# Designing a nanobody against a Brevibacillus CxxH/CxxC protein

The target is a CxxH/CxxC protein from Brevibacillus: MAKTIVIQGKETPLHEEHPIRVSCMEHIETELDDYVNYHDVAPDTFSIDEVELGEIPATCMECNQPGKIVLLHVKGM

The starting nanobody, numbered sequentially along its chain, is: QVQLQESGGGLVQPGGSLRLSCAASGFNFEDNNMYWVRQAPEKGLEWVSTIVDDGNETYYKDSVKGRFTVSRDNAKNTLYLQMNSLKPEDAAQYYCATSTYDDDGRESYRGQGTQVTVSS

Computed backbone of the complex, before any changes:
């Protein structure tokens, strides 16, 4: 099943087995570290203003402050 | 206390090279993954590269693959980023970063950064 999200105005396919995460500026490294350790991949990152999150809350998943960075895994190639 | 200090930035022409260093102290460097992130004006913080704690796995943002090489020297508590074939879009403040546990739980750390300027 293809999963997509709009990034910079473009429908962008994602690896559906890897989550979409949202972080504030203080917790980006924590979210990066979790992504690497749990999923064995490094995520792609985008400013929250570049991504249409839809139903995903625009709050940091570590602390619930306003989100600034979206972490996800774009289907490459 | 955790300290991360980046160095090695500067002004280069397109196609040039720079090697960034990050001196780390105040935590068990060899037990933590290390990250390079960057921030250009009017852009958010952008992940560039990851190197795992023992150095055996490295990851790169697609736009820098083949041009940048991350490495670490755990005996010297130092992280490196070799940047070749630099492009104007690589110009940014570059930070080394990590996440570790302390008395208050998990904490994110980022240095002061070093500026990379690519000018034709």

All structures and binding outcomes here are computed predictions, with no experimental measurement behind them.

## Mutant 1: Glu57Arg

On the matter of Glu57Arg, predicted binding improves. In the binder's CDR2, Glu57 has no lasting contact with the target, whereas arginine forms a salt bridge with target Asp40. This new charge pairing probably explains the gain, and the mutant becomes the incumbent, the design on which further replacements are made.

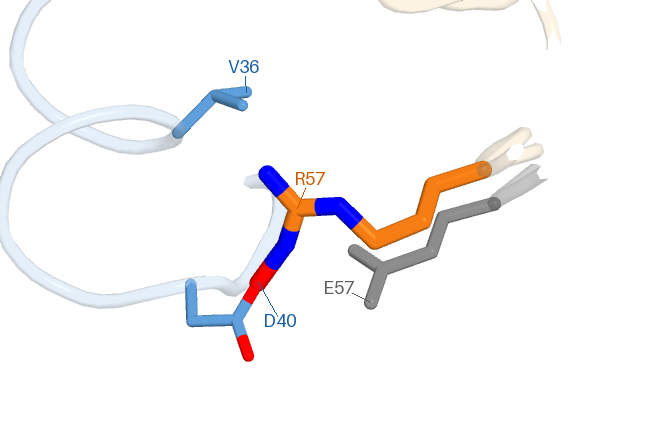
Glu57Arg near target Val36 and Asp40, with the old side chain gray, the new one orange and target residues blue. In every panel, a dashed line is a polar contact in that particular model; the description keeps to bonds found in a majority of the models.

## Mutant 2: Asn33Leu, Tyr35Arg, Arg57Asn, Ser108Arg

Status of Asn33Leu, Tyr35Arg, Arg57Asn and Ser108Arg together: predicted affinity falls far below the incumbent's. Binder Asn33 and Tyr35 normally hydrogen-bond to target Asp33, Arg57 pairs with target Asp40, and Ser108 bonds to target Glu26, Glu29 and Thr30. The mutant cannot be placed reliably on the target, and no single replacement can be blamed.

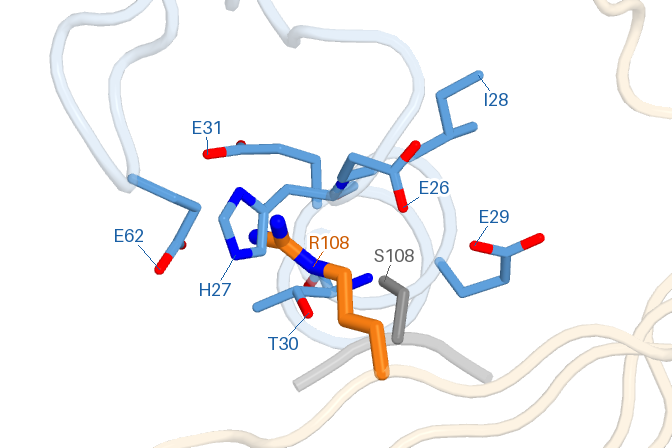
Ser108Arg, overlaid on the incumbent's pose, near target Glu26 through Glu31.

## Mutant 3: Thr98His

If Thr98His is introduced, the predicted verdict is severely impaired binding. Thr98 in CDR3 only grazes target Glu29, and the mutant has no dependable bound structure. The contacts do not explain so large a loss.

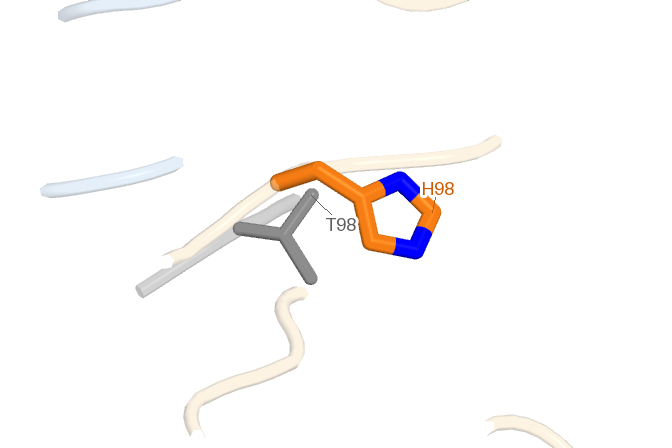
Thr98His, with no target residue close enough to draw.

## Mutant 4: Asn33Tyr, Tyr35Lys, Arg57Lys, Tyr59Met

Taken as a whole, the Asn33Tyr, Tyr35Lys, Arg57Lys and Tyr59Met mutant is expected to bind far less tightly than the incumbent. The original residues bond to target Asp33, Asn37 and Asp40, and both tyrosines also supply packing. The new arrangement is uncertain, but lysines evidently do not guarantee a fit to this acidic surface.

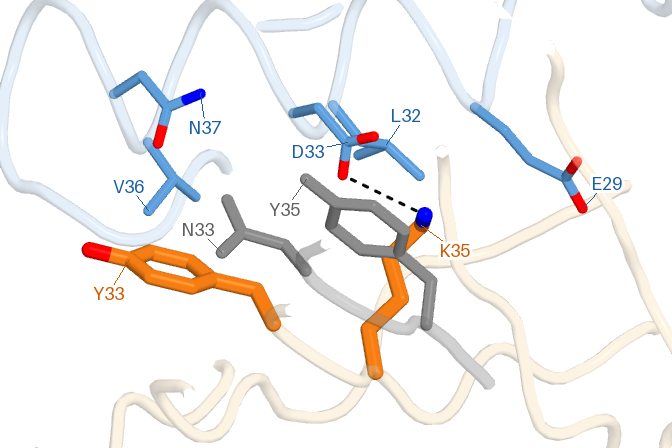
Tyr35Lys and Asn33Tyr near target Leu32, Asp33 and Asn37.

## Mutant 5: Tyr59Arg

Here's the takeaway for Tyr59Arg: modelled binding deteriorates. Tyr59 in CDR2 hydrogen-bonds to target Asp40 and rests against target Val41 and Ala42. Arginine's contacts cannot be assigned with confidence, but it probably covers this nonpolar patch less well than an aromatic ring.

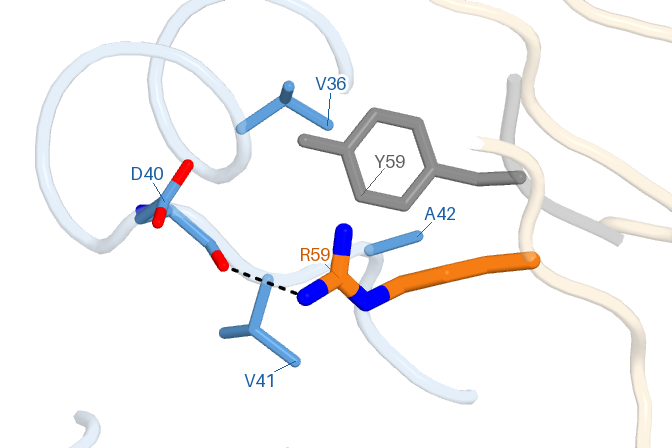
Tyr59Arg near target Val36, Asp40, Val41 and Ala42.

## Mutant 6: Ser108Trp

On the matter of Ser108Trp, predicted binding suffers badly. Ser108 in CDR3 hydrogen-bonds to the backbone of target Glu26, Glu29 and Thr30, where a loop enters a helix. Such a close approach probably leaves no room for tryptophan, and no trustworthy complex emerges.

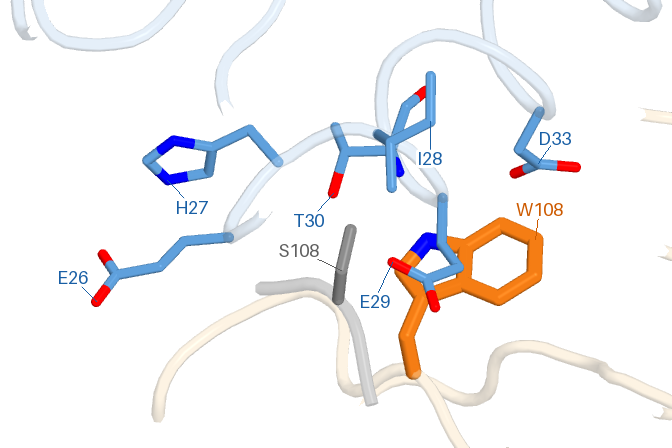
Ser108Trp near target Glu26 through Thr30.

## Mutant 7: Asn33Ser, Asp53Ser, Thr100Ser, Glu107His

Status of Asn33Ser, Asp53Ser, Thr100Ser and Glu107His: computed affinity is greatly diminished versus the incumbent. Binder Asp53 and Thr100 have no stable target partners, but Asn33 hydrogen-bonds to target Asp33 and Asn37, and Glu107 to target His27. Disturbing those bonds may matter, though the mutant's placement is unresolved and the four effects cannot be separated.

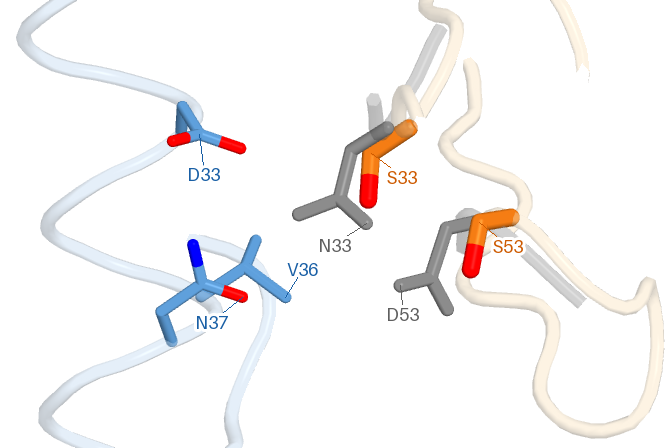
Asn33Ser and Asp53Ser with target Asp33, Val36 and Asn37.

## Mutant 8: Tyr35Ile

If Tyr35Ile is introduced, the modelled verdict is much weaker binding. Tyr35 in CDR1 lies against Glu29, Leu32 and Asp33 of the target helix and hydrogen-bonds to that aspartate. Isoleucine lacks both ring and hydroxyl, which may be why it yields no convincing binding mode.

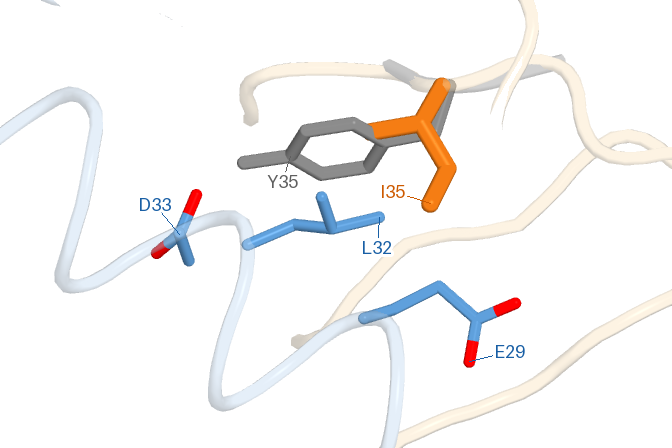
Tyr35Ile, overlaid on the incumbent's pose, near target Glu29, Leu32 and Asp33.

## Mutant 9: Val52Glu, Arg57Gly, Tyr59Phe, Arg106Asn

Taken together, Val52Glu, Arg57Gly, Tyr59Phe and Arg106Asn are predicted to loosen binding greatly. Binder Val52 only brushes target Val36, but the two arginines make salt bridges to target Asp40, Asp34 and Glu62, and Tyr59 hydrogen-bonds to target Asp40. The new contacts are unknown, though shedding positive charge and adding an acid plausibly suits this surface poorly.

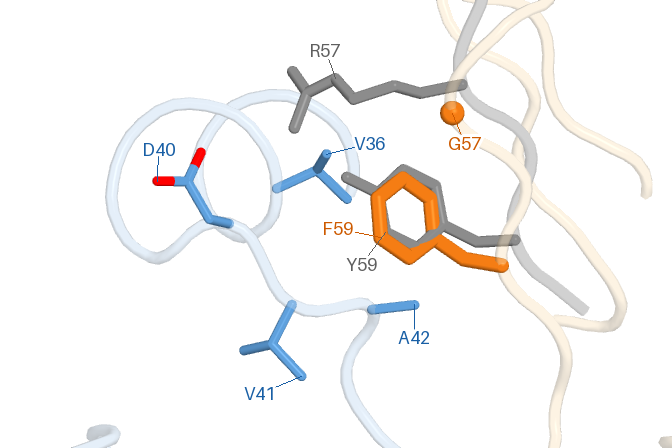
Tyr59Phe and Arg57Gly near target Asp40, Val41 and Ala42.

## Mutant 10: Ser108Lys

Here's the takeaway for Ser108Lys: predicted binding deteriorates sharply. Lysine might seem a good partner for target Glu26 and Glu29, yet the mutant finds no well-defined position. Charge apparently cannot replace the short hydrogen bonds from serine to the target backbone.

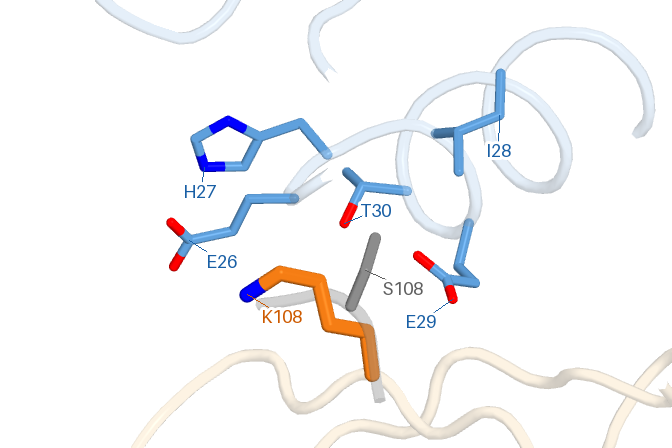
Ser108Lys near target Glu26 through Thr30.

## Mutant 11: Tyr35Leu

On the matter of Tyr35Leu, computed binding suffers heavily. Leucine cannot reproduce the tyrosine's side-chain hydrogen bonds to target Asp33, and its placement is uncertain. As with isoleucine, hydrophobicity alone seems insufficient against this helix.

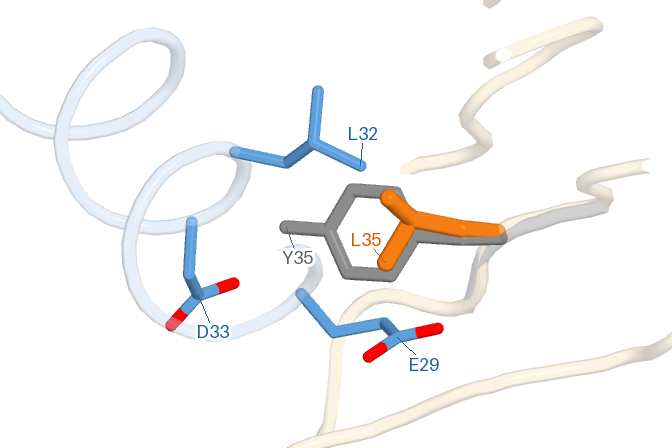
Tyr35Leu, overlaid on the incumbent's pose, near target Glu29, Leu32 and Asp33.

## Mutant 12: Ser108Gln

Status of Ser108Gln: predicted affinity is far lower than the incumbent's. Glutamine can hydrogen-bond, as serine does to target Glu29 and Thr30, but gives no reliable complex. Aromatic, charged and neutral polar replacements all fare poorly here, suggesting that size is the constraint.

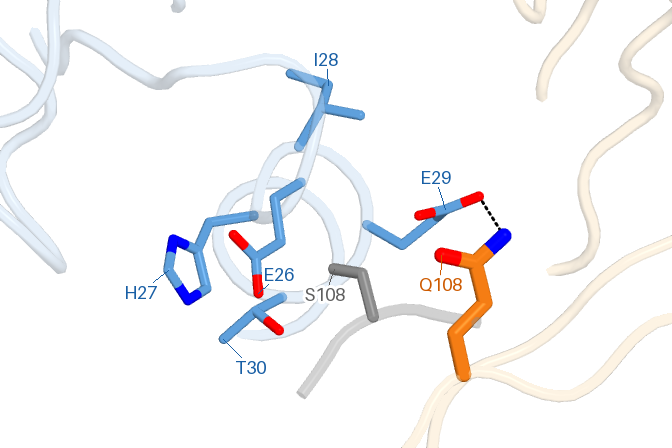
Ser108Gln near target Glu26 through Thr30.

## Mutant 13: Glu107Lys

If Glu107Lys is introduced, the predicted verdict for binding is improvement. This CDR3 position trades a hydrogen bond to target His27 for glancing contact with target Glu26, His27 and Thr30. Nearby, binder Arg106 gains a backbone hydrogen bond to target His27, and binder Ser108 gains one to target Glu26 while losing one to target Thr30.

The benefit may come from these adjustments or from reversing a negative charge near an acidic surface. The new incumbent carries Glu57Arg and Glu107Lys.

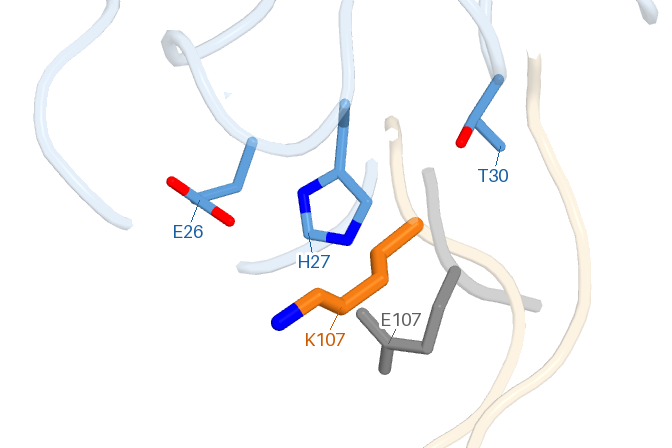
Glu107Lys near target Glu26, His27 and Thr30.

## Mutant 14: Met34Phe, Asp53Lys, Asp103Gly, Arg106Lys

Taken as a whole, the Met34Phe, Asp53Lys, Asp103Gly and Arg106Lys mutant is expected to bind far more tightly than the incumbent. Binder positions 34, 53 and 103 make no persistent target contact before or after. Lys106 in CDR3 keeps arginine's salt bridges to target Asp33 and Asp34, loses the bond to target His27, and adds packing against target Asp33. In the framework, Leu45 gains contact with target Ile28, and Trp47 with target Pro43 and Asp44.

A more positive net charge may help, but no replacement can be credited individually. All four pass into the new incumbent.

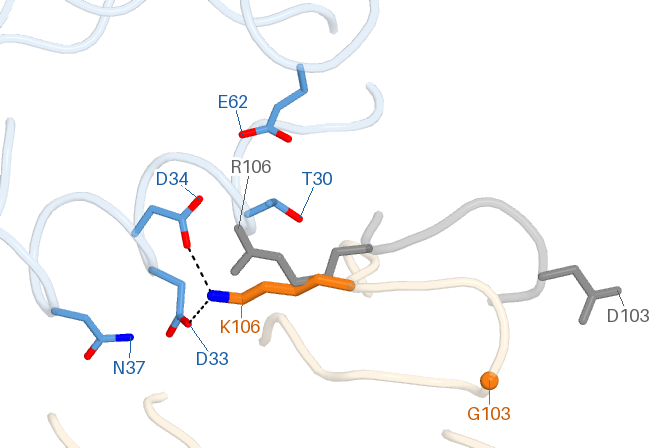
Arg106Lys and Asp103Gly with target Thr30, Asp33 and Asp34.

## Mutant 15: Ser99Gly

Here's the takeaway for Ser99Gly: modelled binding deteriorates greatly. Ser99 in CDR3 hydrogen-bonds to target Thr30 and sits against target Glu29 and Asp33, whereas glycine loses the bond and scarcely reaches those acids. Binder Leu45 and Trp47 also lose some packing, which gains at binder Tyr35 and Tyr59 apparently cannot offset.

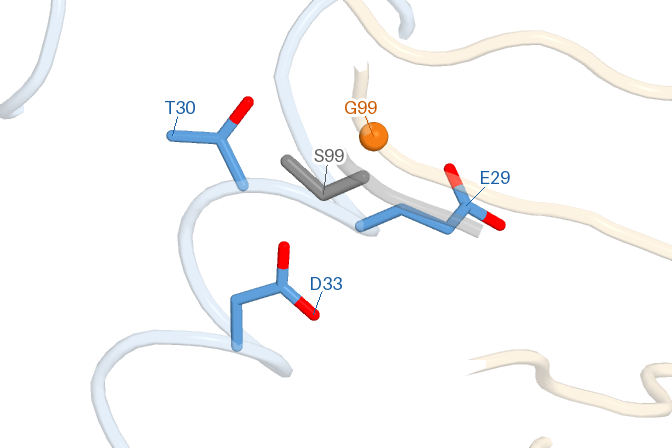
Ser99Gly near target Glu29, Thr30 and Asp33.

## Mutant 16: Asn33Ser

On the matter of Asn33Ser alone, predicted binding suffers severely. Asn33 in CDR1 links target Asp33 and Asn37, one helical turn apart. The mutant's bound geometry is unclear, but serine is probably too short to span both.

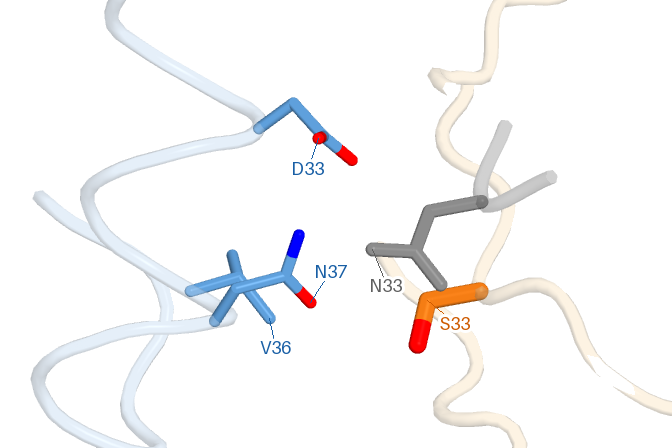
Asn33Ser near target Asp33, Val36 and Asn37.

## Mutant 17: Tyr59Phe, Ser99Tyr, Ser108Arg, Tyr109Trp

Status of Tyr59Phe, Ser99Tyr, Ser108Arg and Tyr109Trp: computed affinity drops steeply from the incumbent's. Binder Tyr59 loses the hydroxyl suited to bonding with target Asp40, and both serines that bond to target Thr30 become bulky. Binder Tyr109 only skims target Glu29 to begin with. Crowding is plausible, although there is no dependable structure to confirm it.

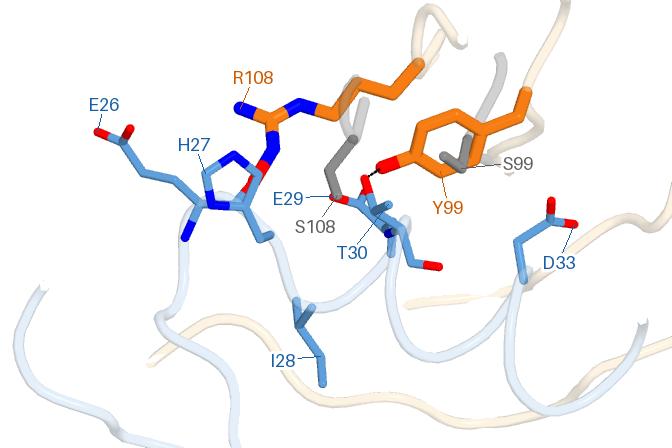
Ser108Arg and Ser99Tyr near target Glu29, Thr30 and Asp33.

## Mutant 18: Tyr35Phe, Thr50Asn, Arg57Tyr, Ser108Arg

If Tyr35Phe, Thr50Asn, Arg57Tyr and Ser108Arg are introduced, the predicted verdict is greatly impaired binding. Binder Thr50 has only faint contact with target Val36 and Ala42. The other replacements remove the hydroxyl facing target Asp33, remove the charge facing target Asp40, and enlarge binder position 108. Any could contribute, and the mutant's contacts remain undetermined.

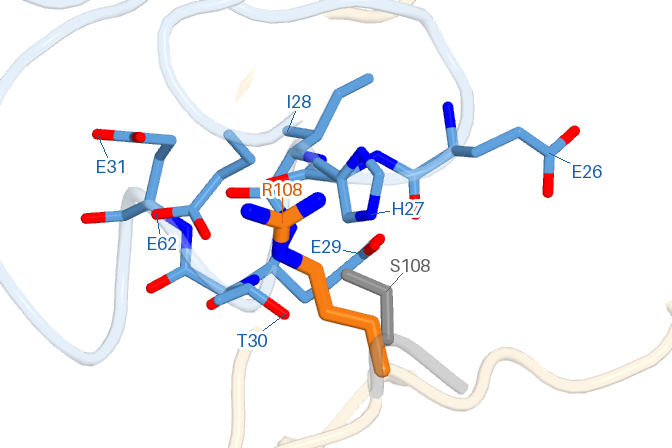
Ser108Arg, overlaid on the incumbent's pose, near target Glu26 through Glu31.

## What the predictions favor

The best design is mutant 14, carrying Met34Phe, Asp53Lys, Glu57Arg, Asp103Gly, Arg106Lys and Glu107Lys. Its interface is modelled with confidence, and its predicted binding is far better than the starting nanobody's.

Its sequence is: QVQLQESGGGLVQPGGSLRLSCAASGFNFEDNNFYWVRQAPEKGLEWVSTIVKDGNRTYYKDSVKGRFTVSRDNAKNTLYLQMNSLKPEDAAQYYCATSTYDGDGKKSYRGQGTQVTVSS

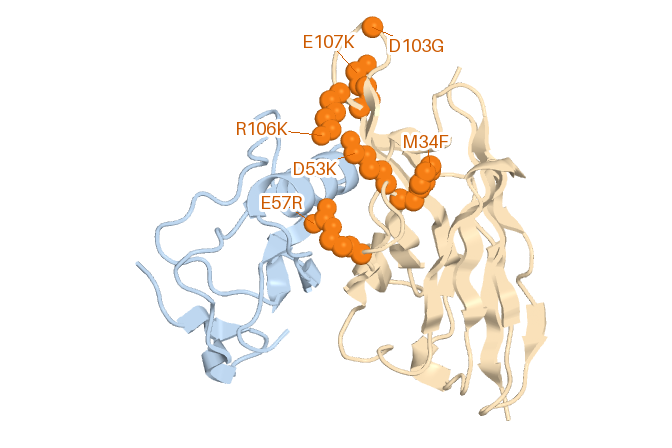
The final complex, with the target pale blue, the binder pale orange and side chains that differ from the start as orange spheres.

Along the target helix, the predictions favor closely fitted hydrogen-bonding side chains: the binder's Asn33 amide, Tyr35 ring and hydroxyl, and small serines at 99 and 108. Binder Tyr59 covers target Val41 and Ala42. Framework Leu45 and Trp47 add nonpolar packing, although neither is varied here.

Around this core, the predictions favor positive charge. Binder Arg57 pairs with target Asp40, Lys106 pairs with target Asp33 and Asp34, and lysine is preferred to glutamate at binder position 107. The untested framework residues Lys61 and Arg110 form salt bridges with target Asp44 and Glu29, respectively.

The predictions disfavor bulk at binder position 108, aliphatic residues at 35, serine at 33, glycine at 99, histidine at 98 and arginine at 59. Positive charge appears to help where it leaves the fitted core intact.